Biochemist: The target is the fructose PTS transporter subunit IIA from Rahnella: MTLFSSQAINLSLRGRTQAEILHELAEMAAGLGKINNPKIFAQALTVRELHGSTGFGDGVALPHTRSACVTSPGILVARTAHPVTWNASDDEPVSCWLCLMIPENGSDADTLLLSKLCRKMVNPDFIAALKTRDEHGIVELIFNAIS

The starting binder is this nanobody: EVQLVESGGGLVQPGGSLRLSCAASGRTFRNFVMAWYRQAPGKGRELVAGISAVGRTKYADSVKGRFTISRDNAKNTLYLQMNSLRPEDTAVYYCAADANLLDFDLPLRESDQDYWGQGTLVTVSS

A model of the two together, with the target as the first chain:
Amino acid sequence: MTLFSSQAINLSLRGRTQAEILHELAEMAAGLGKINNPKIFAQALTVRELHGSTGFGDGVALPHTRSACVTSPGILVARTAHPVTWNASDDEPVSCWLCLMIPENGSDADTLLLSKLCRKMVNPDFIAALKTRDEHGIVELIFNAIS
Amino acid sequence: EVQLVESGGGLVQPGGSLRLSCAASGRTFRNFVMAWYRQAPGKGRELVAGISAVGRTKYADSVKGRFTISRDNAKNTLYLQMNSLRPEDTAVYYCAADANLLDFDLPLRESDQDYWGQGTLVTVSS
Repeated sequence: MTLFSSQAINLSLRGRTQAEILHELAEMAAGLGKINNPKIFAQALTVRELHGSTGFGDGVALPHTRSACVTSPGILVARTAHPVTWNASDDEPVSCWLCLMIPENGSDADTLLLSKLCRKMVNPDFIAALKTRDEHGIVELIFNAIS
Repeated sequence: EVQLVESGGGLVQPGGSLRLSCAASGRTFRNFVMAWYRQAPGKGRELVAGISAVGRTKYADSVKGRFTISRDNAKNTLYLQMNSLRPEDTAVYYCAADANLLDFDLPLRESDQDYWGQGTLVTVSS
């Protein structure tokens, strides 16, 4: 099962609030067949944000949740033209999202690959690439991070 | 780059208390799983306590009820309150960070820690 493909990229999200962005991410996940209930998934992402913002800094956030509604693990990459308030650690708004979808009974191997990807978030070259590359470049970036 | 600097170690009598601090530099402290490890002379390094980004905690059995791990995300600081200290607690204490932002589990494996401090010595002796 593929963790990531170009179909999981949307560089033109329209949301102006956190709730609207999380809803759009859930709709992307549903369109890929990765989740069976977009409302429950969006709610799970919201609950995760309330426990502690996933705003990494430098305009990037990492929405993620482990949920029974996730039918297969996966990665979404999204951007907006209009930064959105996310209560990020550097108090800056967010315009780029790396969203992780994790099944409740997902394998340790898939969880390890998503963990490798998360660790790249401390690398400023990775962050800059995630914010600026086109779809092809993002596919290359993500596959290199999880190989 | 994330840097971790421990402080607060020292000499203390058995039964005493000590509070360790770990100052983190760089971004994303509040998103990391943080932990304290210790290494007694001639021993391997062992977990003392861990805390997730959302405040879930795990303790080694040898310190449960005596030590409390906490974090202040606004100050990028990790703490370890150590009460009822025993000579067996004598060790170099290390702050560690795991950049794994998937905080559903606290496996707290030594090999999974991405960043380590230089350590602070705690000596419990008469």

How does it sit?

Structural biologist: Mostly through CDR3. Numbering each chain sequentially, binder Leu101, Leu102 and Phe104 gather around target His64. Binder Asp103 forms a salt bridge with target Arg48, as do binder Asp98 and Asp114 with target Arg119. All structures and binding changes here are computed, not measured.

Biochemist: What does the first round, N31T+F104W, do?

Structural biologist: The modelled interaction is essentially unchanged, so the start remains the parent sequence, our best so far. Binder Thr31 settles against target Phe56, but the bulkier Trp104 only grazes target His51 and His64. Gain and loss may cancel.

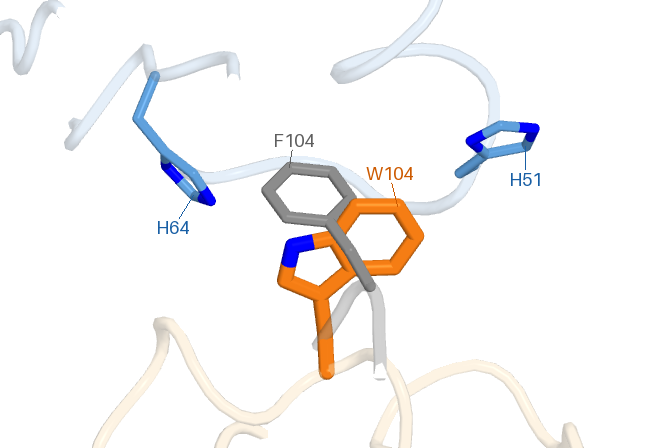
F104W near target His51 and His64, with the old side chain gray, the new orange and target residues blue. Only one of the repeated predictions is pictured each time, with dashes for its possible hydrogen bonds; a bond that most other predictions lack is treated as absent in the text.

Biochemist: And R30Q+D103T?

Structural biologist: Modelled strength holds level, and neither edit is kept. Binder Arg30 hydrogen-bonds to the backbone of target Asn87 and Ala88, and binder Asp103 pairs with target Arg48. Their replacements cannot be placed reliably, leaving the tolerance unexplained.

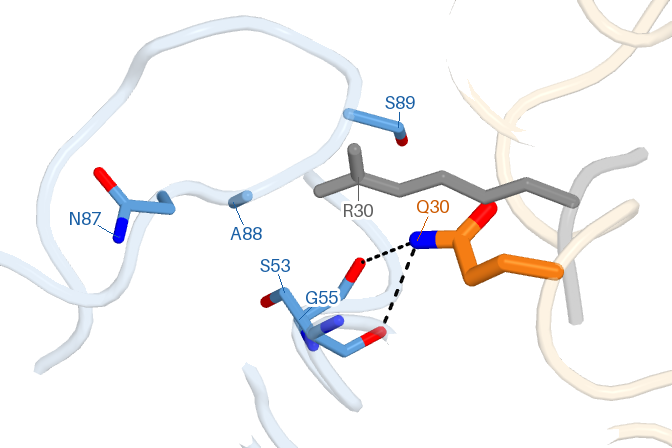
R30Q beside target Asn87, Ala88 and Ser89.

Biochemist: What about N31G+L102Y+D112K+D114I?

Structural biologist: The modelled interaction gets weaker, with no dependable pose. Tyrosine may crowd the pocket of target His64, Leu100, Leu114 and Cys118, while replacing both aspartates removes negative charge near target Arg119.

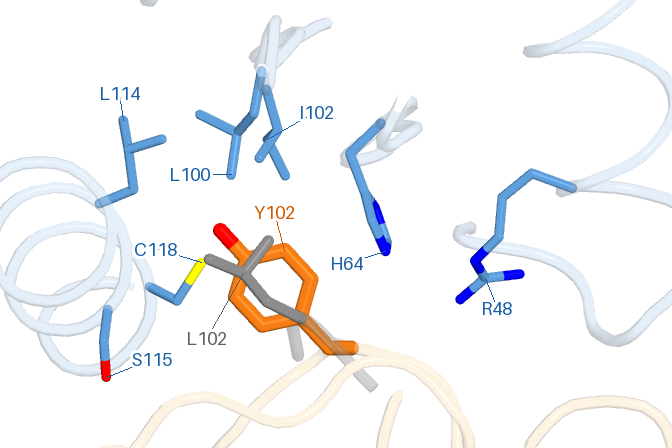
L102Y among target His64, Leu100, Leu114 and Cys118.

Biochemist: N31T+A99L+F104M+D112G?

Structural biologist: This weakens the modelled interaction, and the pose is uncertain. Binder Phe104 loses its ring, and binder Ala99 and Asp112, both touching target Arg119, change size. Any of these could matter.

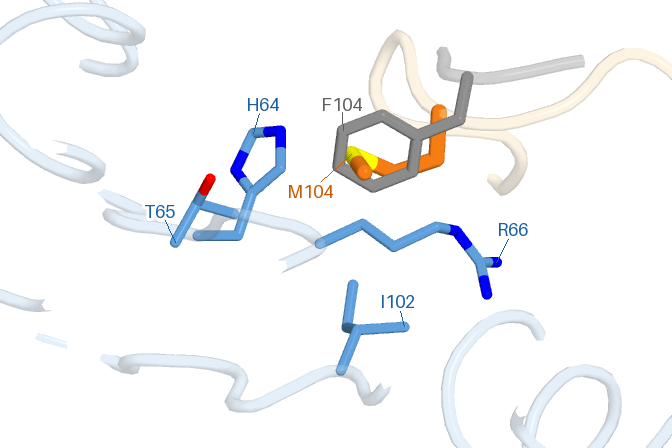
F104M near target His64, Thr65, Arg66 and Ile102.

Biochemist: How does D103N+F104D fare?

Structural biologist: The modelled interaction gets stronger, making this the parent sequence. Binder Asn103 lets go of target Arg48, and binder Asp104 takes over the salt bridge. Binder Ala53 and Asn100 gain packing against target Phe56 and Arg119 respectively, perhaps offsetting the lost ring.

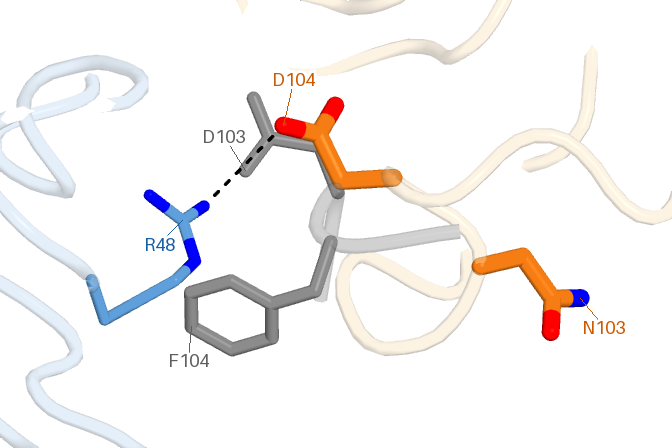
D103N+F104D beside target Arg48.

Biochemist: Then R27Q+D114E?

Structural biologist: A weaker modelled interaction results. In the parent sequence, binder Arg27 pairs with target Asp58, and binder Asp114 with target Arg119. Neutralizing one and lengthening the other may disturb those bridges, though the new geometry is unclear.

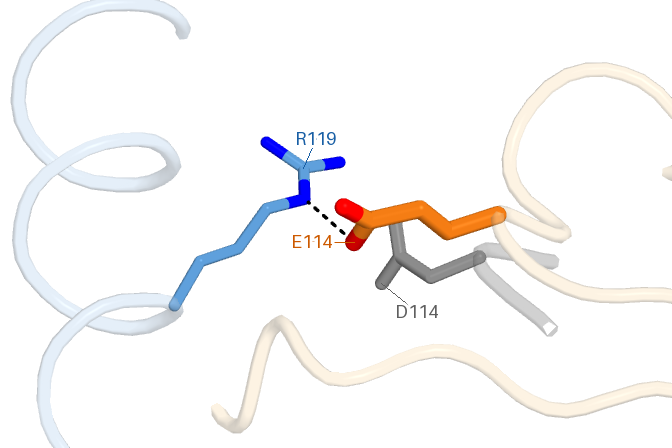
D114E beside target Arg119.

Biochemist: What happens with R30M+A99D?

Structural biologist: The modelled interaction gets much weaker, without a trustworthy pose. Binder Arg30 lies against target Ser89 and Asp90, where its positive charge probably helps. Binder Ala99 touches target Arg119, but an aspartate there may be too buried.

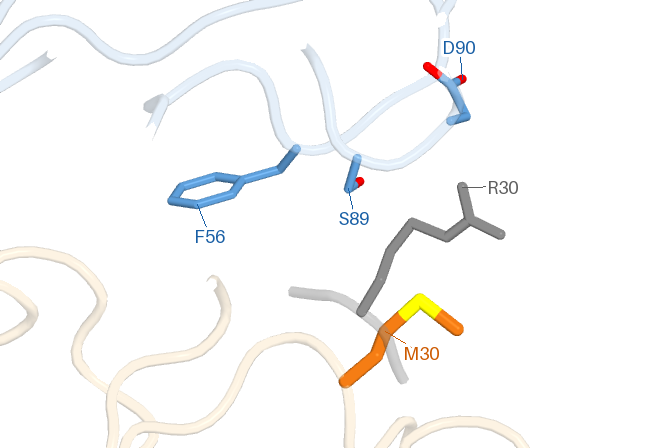
R30M near target Phe56, Ser89 and Asp90.

Biochemist: And R30H+N100E?

Structural biologist: It greatly weakens the modelled interaction. Binder Arg30 goes again, along with Asn100, which hydrogen-bonds to target Ser115. Glutamate cannot donate a hydrogen bond as the amide can, but an unresolved pose keeps that explanation tentative.

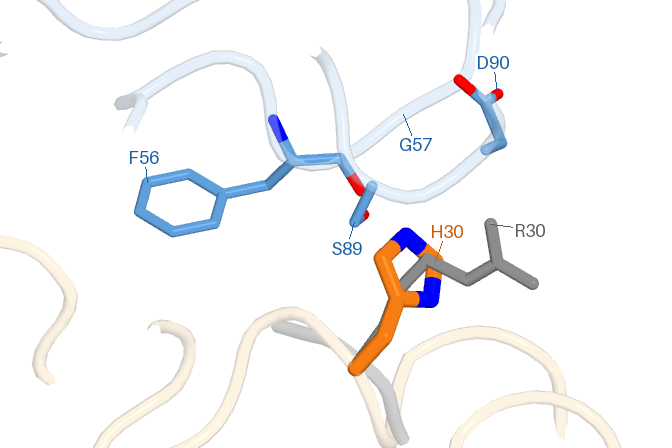
R30H near target Phe56, Gly57, Ser89 and Asp90.

Biochemist: T28D+R30K+F32V+A99R?

Structural biologist: The modelled interaction is weaker, and placement is doubtful. Binder Thr28 and Phe32 rest on target Val122, a nonpolar contact that a charge or a smaller side chain could spoil. Binder Arg99 might also repel target Arg119.

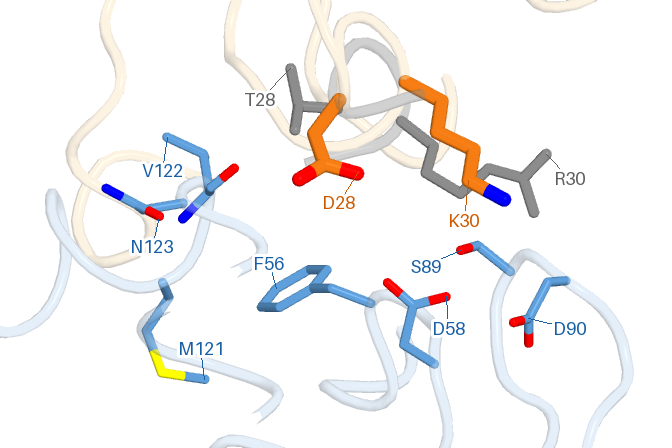
T28D+R30K with target Ser89, Asp90 and Val122.

Biochemist: What comes of S52N+D98N+N103D+D104F?

Structural biologist: The modelled interaction gets much stronger, and this becomes the parent sequence. The pose shifts. Restored binder Phe104 lies against target His64, Thr65, Arg66 and Ile102, now reaching Thr111 and Leu114 too. Binder Asp103 meets target Arg48 and makes a backbone hydrogen bond to target His64. Binder Asn98 gives up the salt bridge to target Arg119, and binder position 52 still has no lasting contact. Fuller burial of the ring may help, but no edit is isolated.

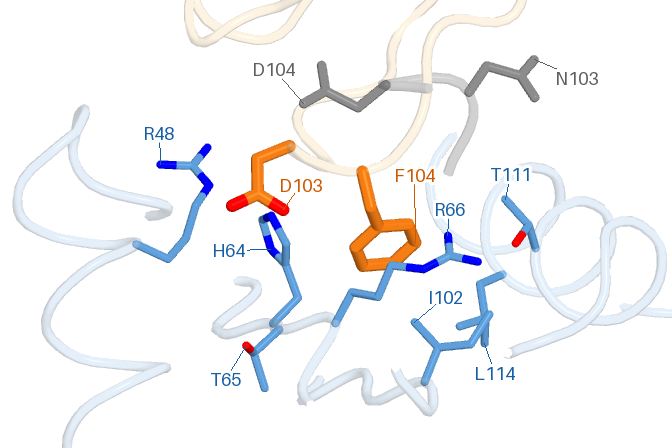
N103D+D104F among target Arg48, His64, Ile102 and Leu114.

Biochemist: How about L101Q+L102T?

Structural biologist: The modelled interaction weakens sharply. Binder Leu101 covers target Thr54 and Leu62, whereas glutamine turns to target Phe56 and Cys118. Binder Thr102 keeps target His64 and Cys118 but misses Leu100 and Leu114. Both polar replacements probably sacrifice hydrophobic burial.

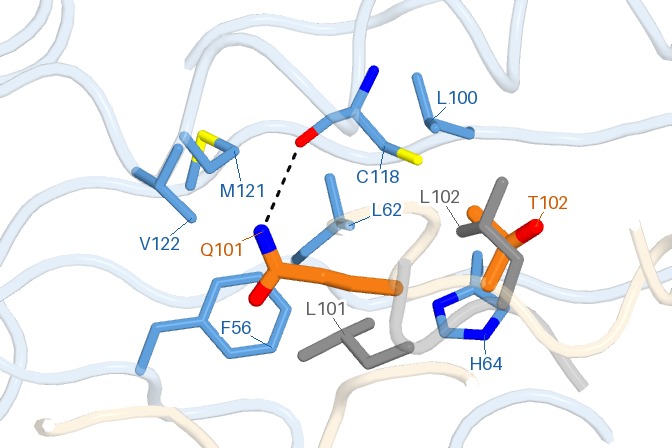
L101Q+L102T among target Phe56, Leu62, His64 and Cys118.

Biochemist: And R30L+L102T?

Structural biologist: The modelled interaction is far weaker. Binder Leu30 cannot make arginine's hydrogen bonds to target Asn87 and Ser89, and binder Thr102 again falls short of the pocket's leucines. Neighboring binder Leu101 also loses its usual packing.

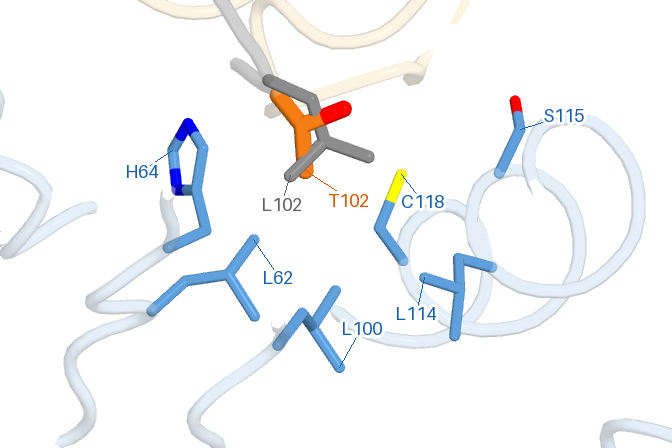
L102T near target His64, Leu100, Leu114 and Cys118.

Biochemist: What does V54T+R56I do in CDR2?

Structural biologist: It leaves the modelled interaction about the same, so the parent sequence stays. Binder Thr54 leans on target Arg48, which valine only brushes, and binder position 56 makes no stable contact either way. Both seem peripheral.

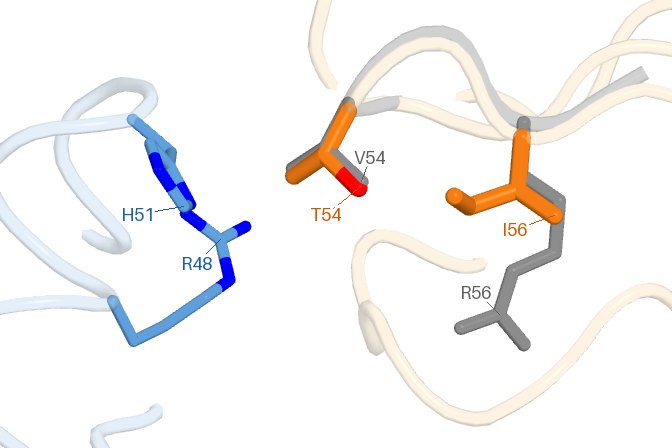
V54T+R56I with target Arg48 and His51.

Biochemist: And T28N+F29I in CDR1?

Structural biologist: The modelled interaction strengthens, and both edits carry forward. Binder Asn28 stays against target Ser89 without threonine's hydrogen bond, while neither residue at binder position 29 holds the target. Binder Arg27 moves from target Asp58 to Val122. The loop may settle differently, since the edited residues' contacts do not explain the gain.

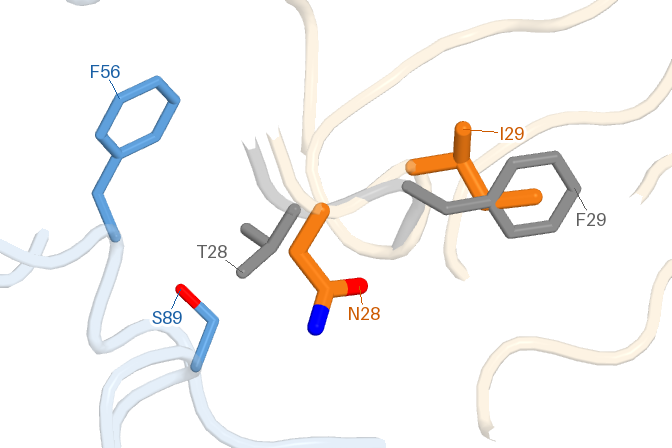
T28N+F29I with target Phe56 and Ser89.

Biochemist: What about A99L+S111E?

Structural biologist: The modelled interaction gets much weaker. Binder Leu99 reaches target Phe56, Met121 and Val122, where alanine has little contact, but binder Arg27 and Asn28 lose their holds, suggesting that the bulk displaces CDR1. Binder position 111 only skims target Arg119, before and after.

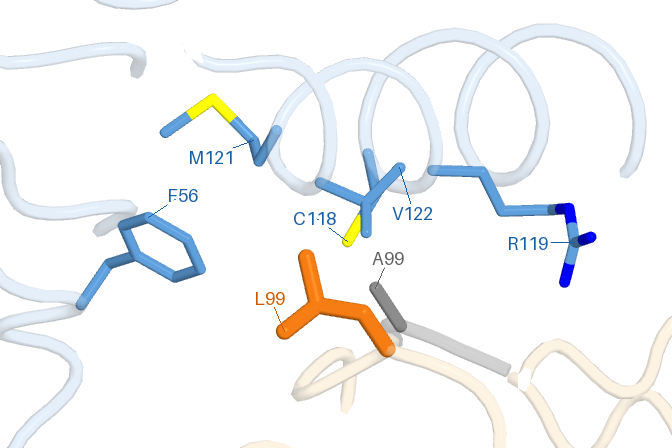
A99L among target Phe56, Met121 and Val122.

Biochemist: R27Y+F104N?

Structural biologist: This round leaves the modelled interaction far weaker, with no reliable pose. Small, polar asparagine probably cannot replace binder Phe104's broad packing, and tyrosine may lose binder Arg27's hydrogen bond to the backbone of target Val122.

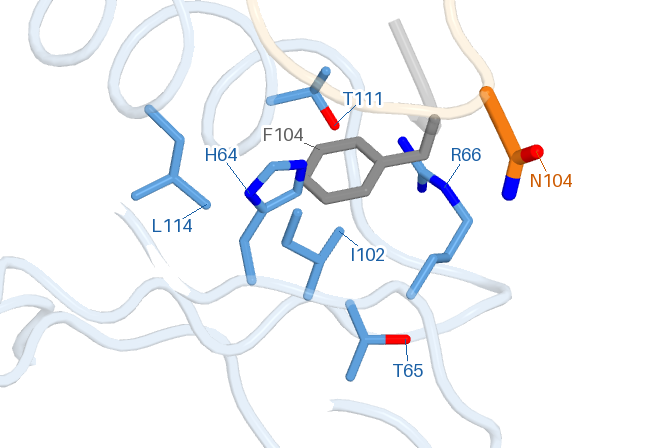
F104N among target His64, Arg66, Ile102 and Leu114.

Biochemist: How does R27E+R30S+A99L+D103Q fare?

Structural biologist: The modelled interaction weakens greatly. The binder loses the arginines touching target Val122 and Ser89 and the acid beside target Arg48, while its position 99 grows. With the pose unsettled, their shares cannot be separated.

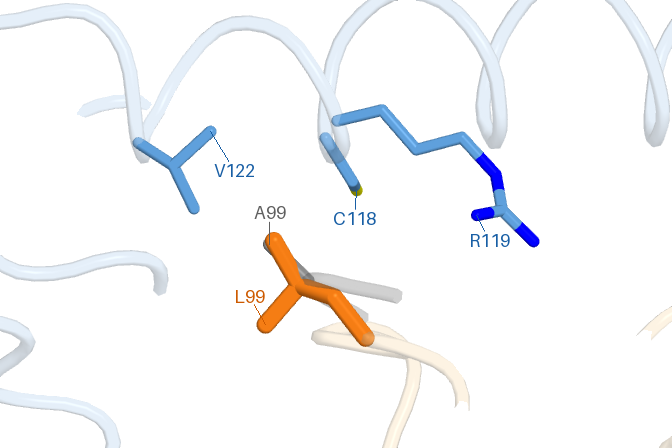
A99L near target Cys118, Arg119 and Val122.

Biochemist: And A99V+L102V?

Structural biologist: A much weaker modelled interaction follows. Binder Val99 gains packing with target Phe56 and Val122, but binder Val102 no longer reaches target Leu100 and Leu114, suggesting that length matters there as well as hydrophobicity. Binder Asn100 also loses its hydrogen bond to target Ser115.

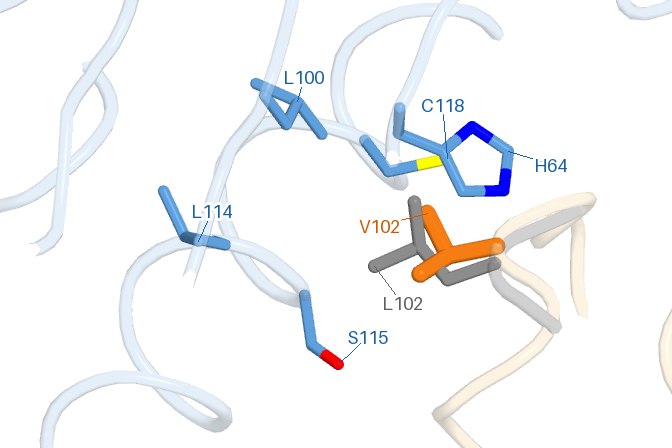
L102V near target His64, Leu100, Leu114 and Cys118.

Biochemist: Which design comes out best?

Structural biologist: The start plus T28N+F29I+S52N+D98N, predicted to bind much more strongly and in a confident pose: EVQLVESGGGLVQPGGSLRLSCAASGRNIRNFVMAWYRQAPGKGRELVAGINAVGRTKYADSVKGRFTISRDNAKNTLYLQMNSLRPEDTAVYYCAANANLLDFDLPLRESDQDYWGQGTLVTVSS

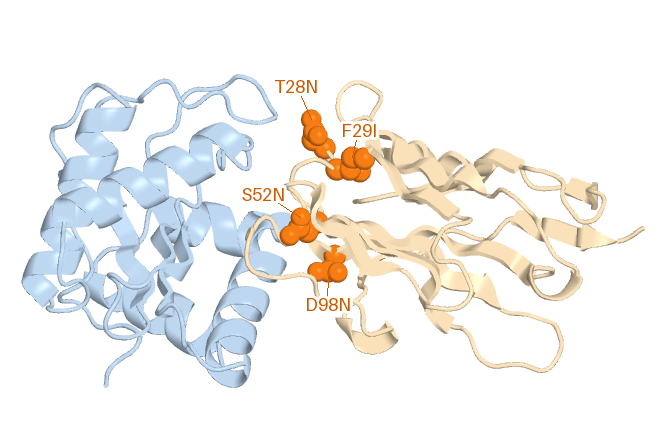
The final complex, with the target pale blue, the binder pale orange and side chains differing from the start as orange spheres.

Biochemist: So what does this target want?

Structural biologist: The predictions favor a hydrophobic CDR3 core around target His64: leucines at binder positions 101 and 102 and, in the final pose, phenylalanine at 104. They favor an acid near target Arg48, supplied by binder Asp103 or, in another arrangement, Asp104. Around that core, binder Asn100 and Asp105 hydrogen-bond to target Ser115, binder Asp114 pairs with target Arg119, and CDR1, including Arg27 and Arg30, covers target Phe56, Ser89 and Val122.

Because the edits come in groups, individual preferences remain inferences. The predictions disfavor shortening the binder's leucines or making them polar, enlarging its Ala99, and adding positive charge near target Arg119.